# A nanobody against a CXXX repeat peptide modification system protein

The target is a CXXX repeat peptide modification system protein from Bacillota, or possibly one domain of it.

Target sequence: MKEVGTLTQEECSHIEELLEKKIALENLLKILSERQKIYKKVNRDYKNIVEEYEKWWRDTSEKYMWESTENSFWSIDFKSRKVYLVDE

Starting nanobody, numbered sequentially along the chain: QVQLQESGGGLVQAGGSLRLSCTTSGFTSRIKVMSWFRQAPGEEREFVGAIKASDGSTDYADSVKGRFTISRDNAKNTFYLQMNSLKTEDTAVYYCAALVLVPNLYGYRVSFFYWGQGTQVTVSS

In silico complex, binder last:
Amino acid sequence: MKEVGTLTQEECSHIEELLEKKIALENLLKILSERQKIYKKVNRDYKNIVEEYEKWWRDTSEKYMWESTENSFWSIDFKSRKVYLVDE
Amino acid sequence: QVQLQESGGGLVQAGGSLRLSCTTSGFTSRIKVMSWFRQAPGEEREFVGAIKASDGSTDYADSVKGRFTISRDNAKNTFYLQMNSLKTEDTAVYYCAALVLVPNLYGYRVSFFYWGQGTQVTVSS
């Protein structure tokens, strides 16, 4: 794996929070029935978080222009705020 | 979501061997890379080696190449670090890490590091 960048503290905290919320809402939707009243609210909140999550990735990758290849992915380490390029 | 637990650390004499284990749980099918890092007191956490889930290929830091081997047992959701010819400079807390894929809508494939709690390895002279 190859280090390609470092996030600011604000950027890193933001994506960490978005990821935590995204996962939590995904898990909640797996156990709720579509017939339950709360399902619609949880699903709407999930869609909003997904939009913010996707916006974060779009804005950040456009800002930093990290190296990318067809058979690779980016990985974030929240402890160091480093971004890695990892070959598949 | 993904949880990691290291085991197998301890005290060993220089020239000896030790095998560390990393047991994974949670959404383990999304793990793309398992890796080992280590951290000696007062130092930054450093890369030791990694194994790809896709084809089992491995990569190692130069300082451990030829002495350390990473392997996996997918049936047990366990990854191993076999450490041979241990040196006093190998003394550290050893961490396993999983790079877990999180799908998105734009076709970018992205992952995040998930860390274990660490296991102490002490190599005496």
């Amino acid at each position: 794996m190859k280090e390609v960048g470092t996030l600011t503290q604000e950027e890193c905290s933001h994506i960490e929070e978005l990821l935590e919320k995204k996962i939590a809402l995904e898990n909640l939707l797996k156990i709720l029935s579509e017939r339950q009243k709360i399902y619609k609210k949880v699903n709407r909140d999930y869609k909003n978080i997904v939009e913010e999550y996707e916006k974060w990735w779009r804005d950040t990758s456009e800002k930093y222009m990290w190296e990318s290849t067809e058979n690779s992915f980016w990985s974030i380490d929240f402890k160091s705020r480093k971004v890695y390029l990892v070959d598949e | 979501q993904v949880q990691l637990q290291e085991s197998g650390g301890g005290l060993v004499q220089a020239g000896g061997s030790l095998r560390l284990s990393c047991t994974t749980s949670g959404f383990t099918s999304r793990i793309k890379v398992m890796s080992w890092f280590r951290q000696a007191p007062g130092e930054e956490r450093e890369f030791v080696g990694a194994i790809k889930a896709s084809d089992g290929s491995t990569d190692y830091a130069d300082s451990v190449k030829g002495r350390f081997t990473i392997s996996r047992d997918n049936a047990k959701n366990t990854f191993y670090l076999q450490m041979n010819s241990l040196k006093t400079e190998d003394t550290a807390v050893y961490y396993c890490a999983a790079l877990v894929l999180v799908p998105n809508l734009y076709g970018y494939r992205v992952s995040f590091f998930y860390w274990g709690q660490g296991t102490q390895v002490t190599v005496s002279s």

All structures and binding effects here are predictions from computer-built interfaces, and none is measured.

## CDR3 around target W74

The first design, N104K+R109K, is predicted to bind the target far more loosely than the starting nanobody. Both swaps lie in CDR3, the binder's third antigen-binding loop. N104 rests against target E54, while R109 pairs its backbone with target W74 and forms a salt bridge with target E88. After the swaps, the binder has no reliable placement on the target. Lysine keeps arginine's charge but lacks its broad, hydrogen-bonding guanidinium group, which may matter at 109, though either swap could be responsible. The starting nanobody remains the current lead.

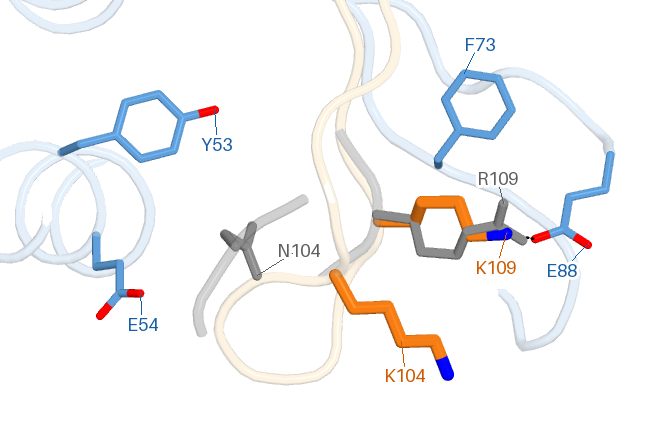
N104K+R109K near target Y53, E54, F73 and E88, with old side chains in gray, new ones in orange and target residues in blue. Each close-up shows one of several predicted models, with close polar atoms joined by dashes; the text follows the consensus of the predictions, so the two can differ.

R109G probably impairs binding severely, according to the prediction. Glycine could in principle keep the backbone hydrogen bond to target W74, but it has no side chain to reach target E88, and no convincing complex emerges. The missing salt bridge and a floppier backbone are both plausible causes. The swap is dropped.

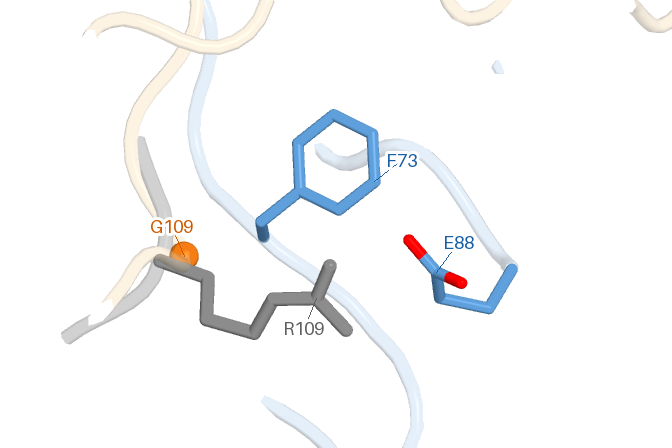
R109G beside target F73 and E88.

With the current lead as the baseline, L99V+V110D sharply lowers predicted affinity. In the lead's CDR3, L99 lies against target S75 and V86, and V110 against target W57. Valine shortens the reach at 99, and aspartate brings a charge to an aromatic surface where it would have to shed water. Either could explain why the design finds no dependable binding position, and neither is kept.

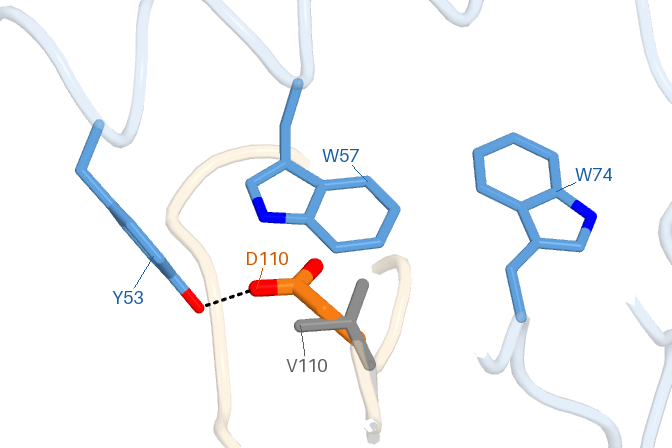
V110D among target Y53, W57 and W74.

## CDR3 beside target E54

N104S+Y106A makes predicted binding stronger. Before the swaps, binder N104 and Y106 both lean on E54 in a target helix, and Y106 hydrogen-bonds to target R58. Afterward, S104 hydrogen-bonds to E54, as does the backbone of A106. The tyrosine's bond to R58 is gone, but binder Y108 gains packing against target W57 and R58. Smaller side chains may let the loop settle closer to the helix, although the gain cannot be assigned to either swap alone. This design becomes the current lead, and both swaps carry forward.

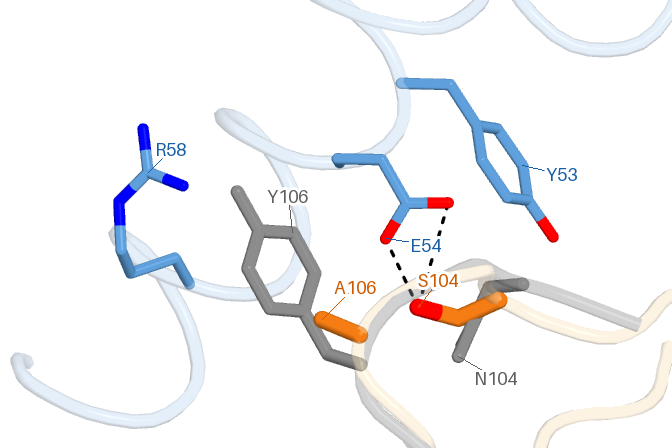
N104S+Y106A alongside target Y53, E54 and R58.

With L105D, the binder is predicted to hold the target about as tightly as the current lead does. L105 touches target V50 and hydrogen-bonds through its backbone to target E54. D105 keeps that bond and trades the V50 contact for one with E54, bringing like charges close together. The tolerance suggests that the backbone matters more here than the side chain. The lead keeps its leucine.

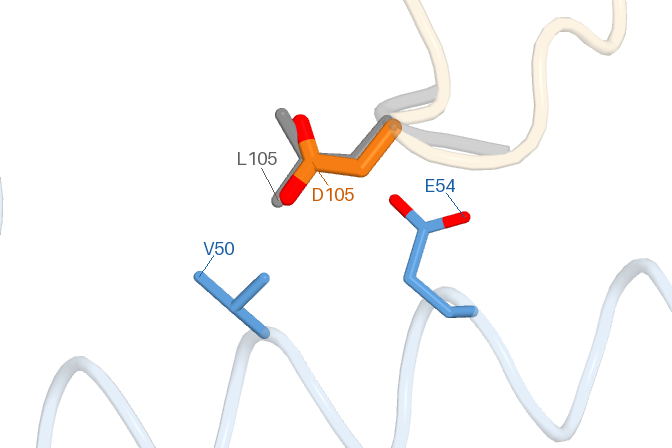
L105D next to target V50 and E54.

## The strand face around target S75

K32N+S111V is expected to impair binding greatly. In the current lead, K32 of CDR1 contacts target F73 and forms a salt bridge with target E88. S111 of CDR3 also touches F73, hydrogen-bonds to target S75, and pairs its backbone with target W74 and I76, as neighboring strands do in a sheet. Asparagine removes the charge, while valine replaces the hydroxyl with branched bulk. The resulting complex is too uncertain to tell which loss matters, and the pair is set aside.

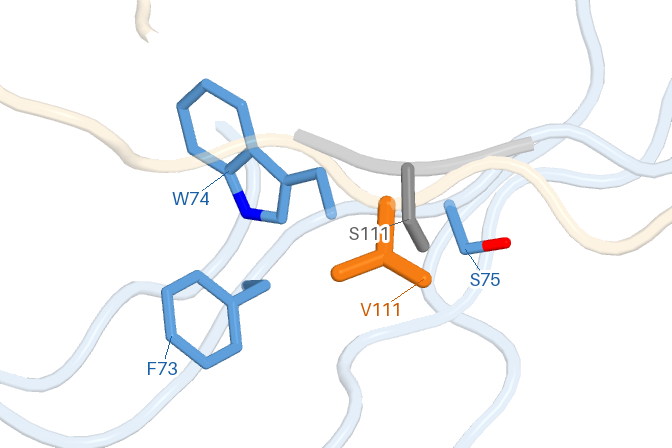
S111V against target F73, W74 and S75.

Relative to the current lead, R109Y+F113R lowers computed affinity by a wide margin. Binder R109 touches target F73 in addition to its links to W74 and E88, and tyrosine cannot replace its salt bridge. F113, also in CDR3, nestles among target M1, S75, I76, D77 and Y84, with a backbone hydrogen bond to I76. Arginine there might seem a partner for D77, yet no credible bound arrangement appears. Both swaps disturb well-connected residues, so the cause stays open and the lead stands.

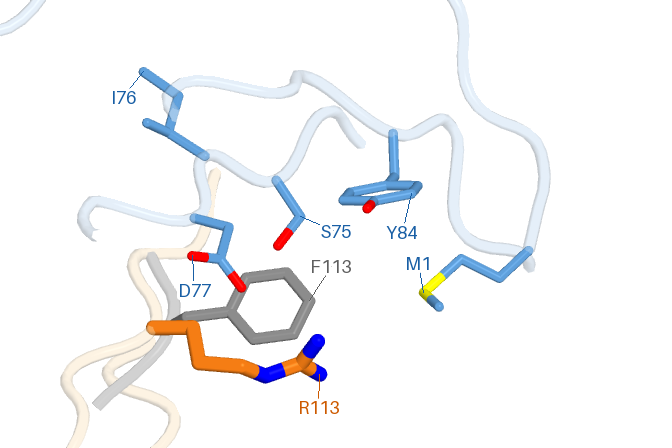
F113R amid target M1, S75, I76, D77 and Y84.

L99Y+L105Y makes modelled binding much weaker. The binder's leucines meet target S75 and V86 at position 99, and target V50 and E54 at 105. With tyrosines in their place, the binder cannot be positioned with confidence. Since 105 accepts aspartate, crowding at 99 is a reasonable suspicion, but tolerance of a small acid does not guarantee room for a ring. Both leucines stay.

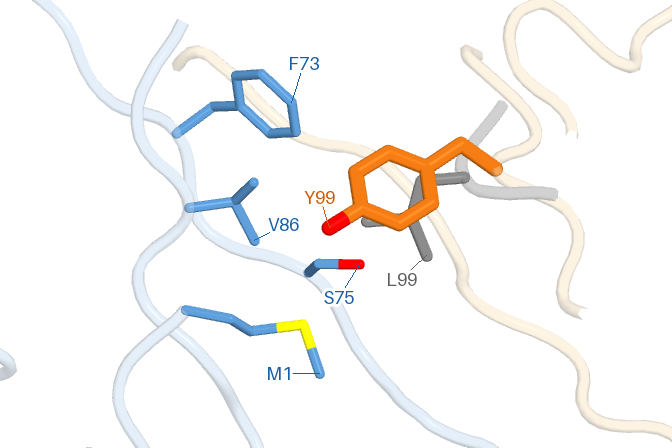
L99Y near target M1, F73, S75 and V86.

Carrying S104N+F113H, the binder is predicted to grip the target far more loosely. S104N undoes the serine that hydrogen-bonds to target E54, and F113H puts a smaller, more polar ring into the patch around target M1 and Y84. No trustworthy complex results. The starting nanobody docks with N104, which points toward histidine as the larger problem, though this design does not isolate it. The current lead is unchanged.

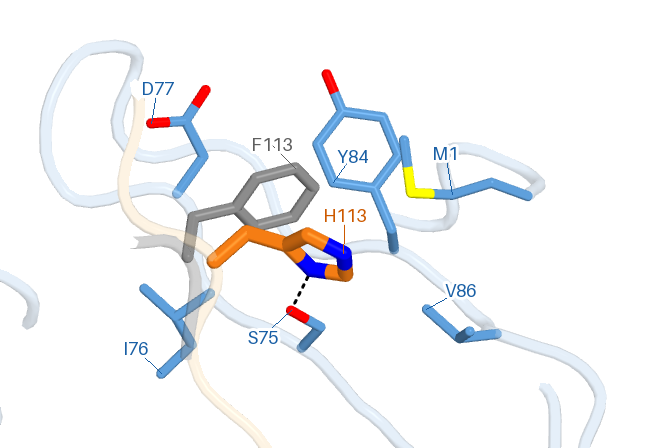
F113H with target M1, S75, I76, D77, Y84 and V86.

## The surfaces around target W57 and Y84

V100A+V110D probably impairs binding badly, going by the computed result. V100 in CDR3 has no lasting contact with the target, whereas V110 sits against target W57. As in the earlier design containing V110D, the binder's placement becomes uncertain. That recurrence suggests a charge is unwelcome beside the tryptophan, although V100 could also be supporting the loop from within. Neither swap is adopted.

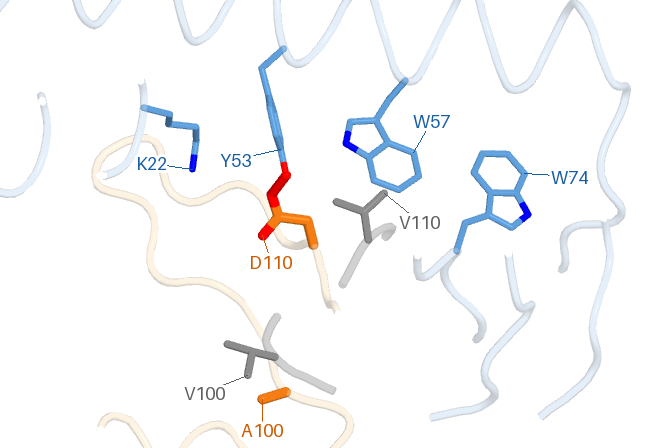
V100A+V110D with target K22, Y53, W57 and W74.

Against the current lead, F112T lowers predicted affinity steeply. The ring of F112 in CDR3 fills a hydrophobic pocket lined by target I15, L19, Y53, W57, I76 and F78, where helices meet a strand. With threonine, no well-defined complex remains. Its short, partly polar side chain presumably leaves the pocket largely empty, and because this swap stands alone, the loss can be tied to position 112. The phenylalanine stays.

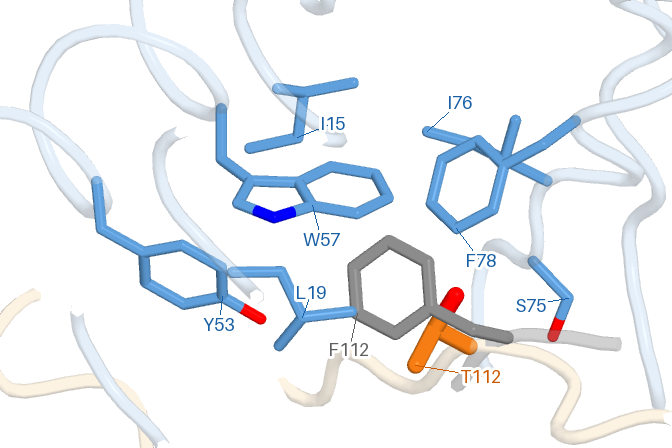
F112T surrounded by target I15, L19, Y53, W57, S75, I76 and F78.

F113R on its own makes predicted binding much weaker. The phenyl ring that lies across target M1, S75, I76, D77 and Y84 gives way to a flexible, charged chain, and the binder has no clear seat. This swap is therefore damaging even without R109Y. Any attraction to target D77 apparently cannot repay the lost ring packing, and the lead holds.

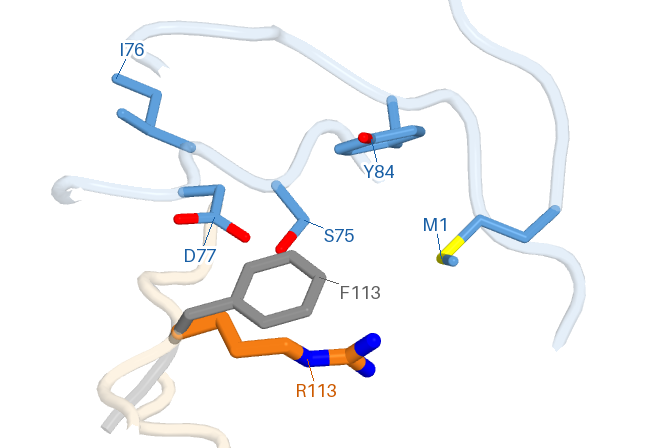
F113R alone, facing target M1, S75, I76, D77 and Y84.

The A106R+F113T design is computed to bind far more loosely than the current lead. Binder A106 reaches target E54 through its backbone, and arginine adds bulk there along with a complementary charge. Threonine at 113 removes the ring that meets target M1 and Y84. The new contacts cannot be established. The result fits a need for phenylalanine at 113, but A106R may contribute, and both are discarded.

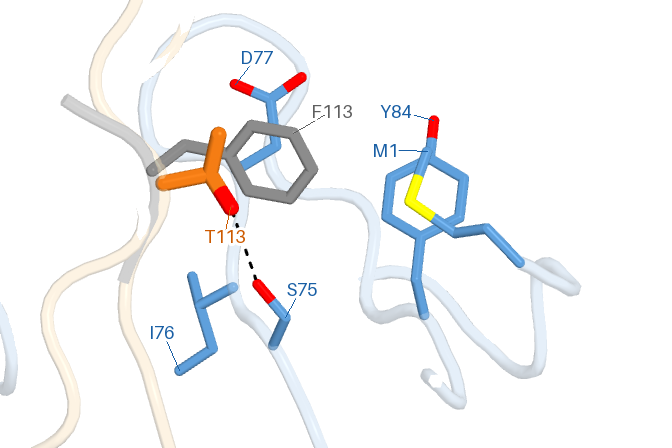
F113T beside target M1, S75, I76, D77 and Y84.

V102T+S111Y is expected to impair binding heavily. V102 in CDR3 touches target L19 and makes a backbone hydrogen bond to target Y53, and threonine keeps its shape while adding polarity. Tyrosine at 111 puts a large ring where a small serine sits close to target F73, W74 and S75. Crowding of the paired backbones could explain the lack of a reliable complex, though the swaps cannot be separated. The lead stays as it is.

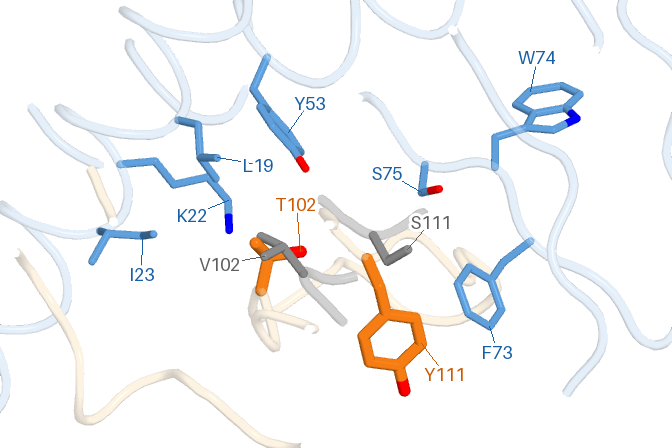
V102T+S111Y with target L19, K22, I23, Y53, F73, W74 and S75.

Taking the current lead as the baseline, A106L+V110E greatly lowers modelled affinity. Leucine enlarges the residue whose backbone bonds to target E54, and glutamate replaces the valine against target W57. The binder again lacks a convincing position. An acid at 110 is the feature shared with the V110D designs, but each has a second swap, so the case is circumstantial. This pair is not kept.

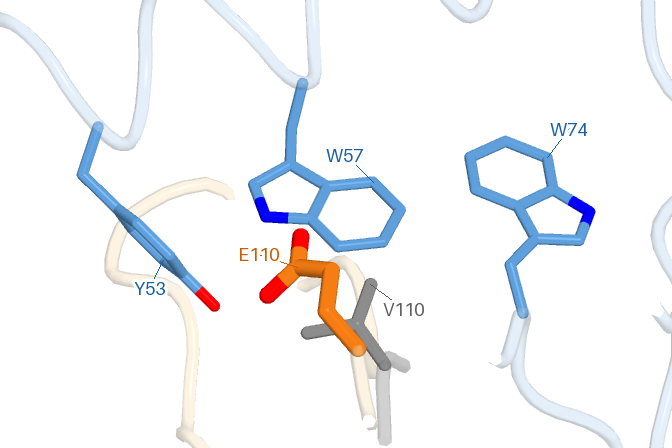
V110E near target Y53, W57 and W74.

V110Y makes computed binding much weaker. Here the binder still docks, and Y110 lies against target W57 as the valine does. The losses are elsewhere: binder Y108 leaves W57, and framework residue Q1 leaves target I23. The larger ring may displace its neighbor and shift the binder, so keeping a local contact does not ensure that the rest of the interface survives. V110 is retained.

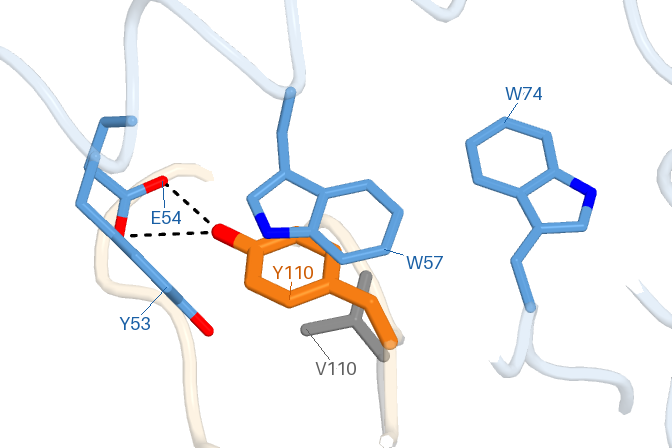
V110Y alongside target Y53, E54, W57 and W74.

With P103E+F113Y, the binder is predicted to hold the target far more loosely. P103 in CDR3 only grazes target K22 and Y53, but proline may help set the loop's shape. F113Y adds just a hydroxyl, which may fit poorly among target M1, D77 and Y84. With no dependable structure for the new complex, either explanation remains possible, and the current lead stands.

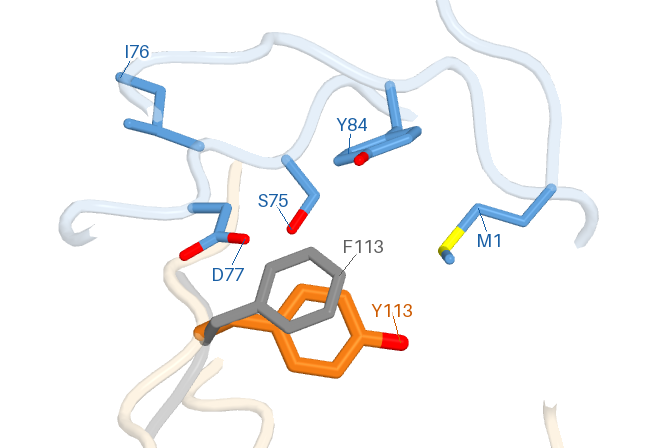
F113Y among target M1, S75, I76, D77 and Y84.

## CDR1 near target K30

F27T is predicted to improve binding. F27 in the binder's CDR1 only brushes target K30, and T27 makes no persistent contact with the target. The contacts do not explain the gain. This design becomes the current lead.

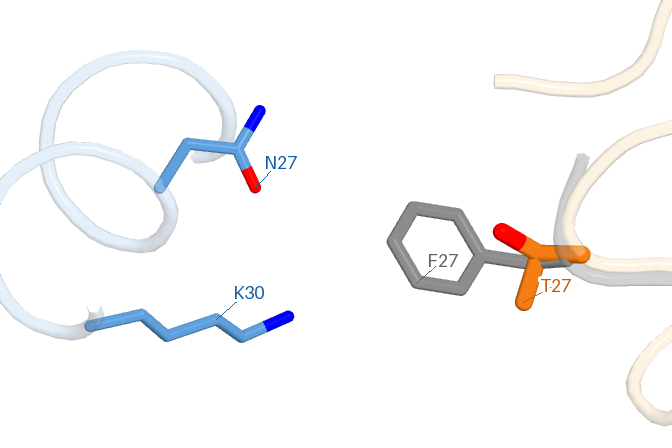
F27T near target N27 and K30.

## The whole interface

The best design overall is F27T+N104S+Y106A. It is predicted to bind far better than the starting nanobody, with moderate confidence in the modelled interface.

Final sequence: QVQLQESGGGLVQAGGSLRLSCTTSGTTSRIKVMSWFRQAPGEEREFVGAIKASDGSTDYADSVKGRFTISRDNAKNTFYLQMNSLKTEDTAVYYCAALVLVPSLAGYRVSFFYWGQGTQVTVSS

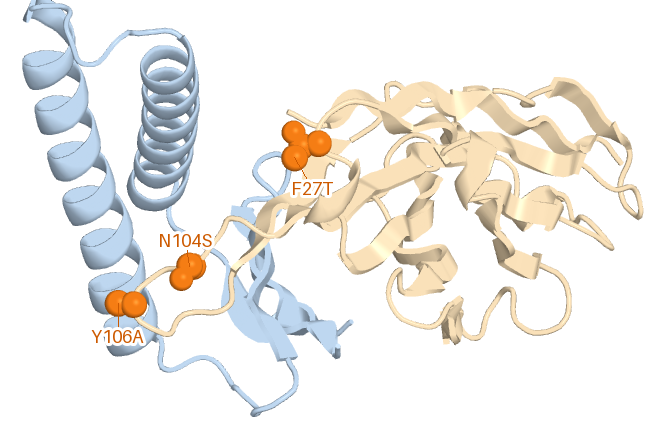
The whole final complex, with the target in pale blue, the binder in pale orange and the side chains changed by F27T+N104S+Y106A as orange spheres.

The predictions favor a binder whose CDR3 residues 109 to 113 run along the target strand, pairing backbones with W74 and I76. Single swaps support arginine at 109 for the salt bridge to target E88, compact valine at 110 against target W57, phenylalanine at 112 in the hydrophobic pocket, and phenylalanine at 113 beside target M1 and Y84. Paired swaps suggest, less firmly, keeping a small hydrogen-bonding serine at 111, leucine at 99 and lysine at 32.

Near target E54, the predictions favor the small pair S104 and A106, with binder Y108 lying against target W57 and R58. The pair's hydrogen bonds to E54 are not evident in the final complex, so size may matter more than those bonds. Binder position 105 accepts leucine or aspartate, and threonine is preferred to phenylalanine at 27. The predictions argue against glycine at 109, a bulky ring or probably an acid at 110, and trading the phenylalanine at 112 or 113 for a polar or charged side chain.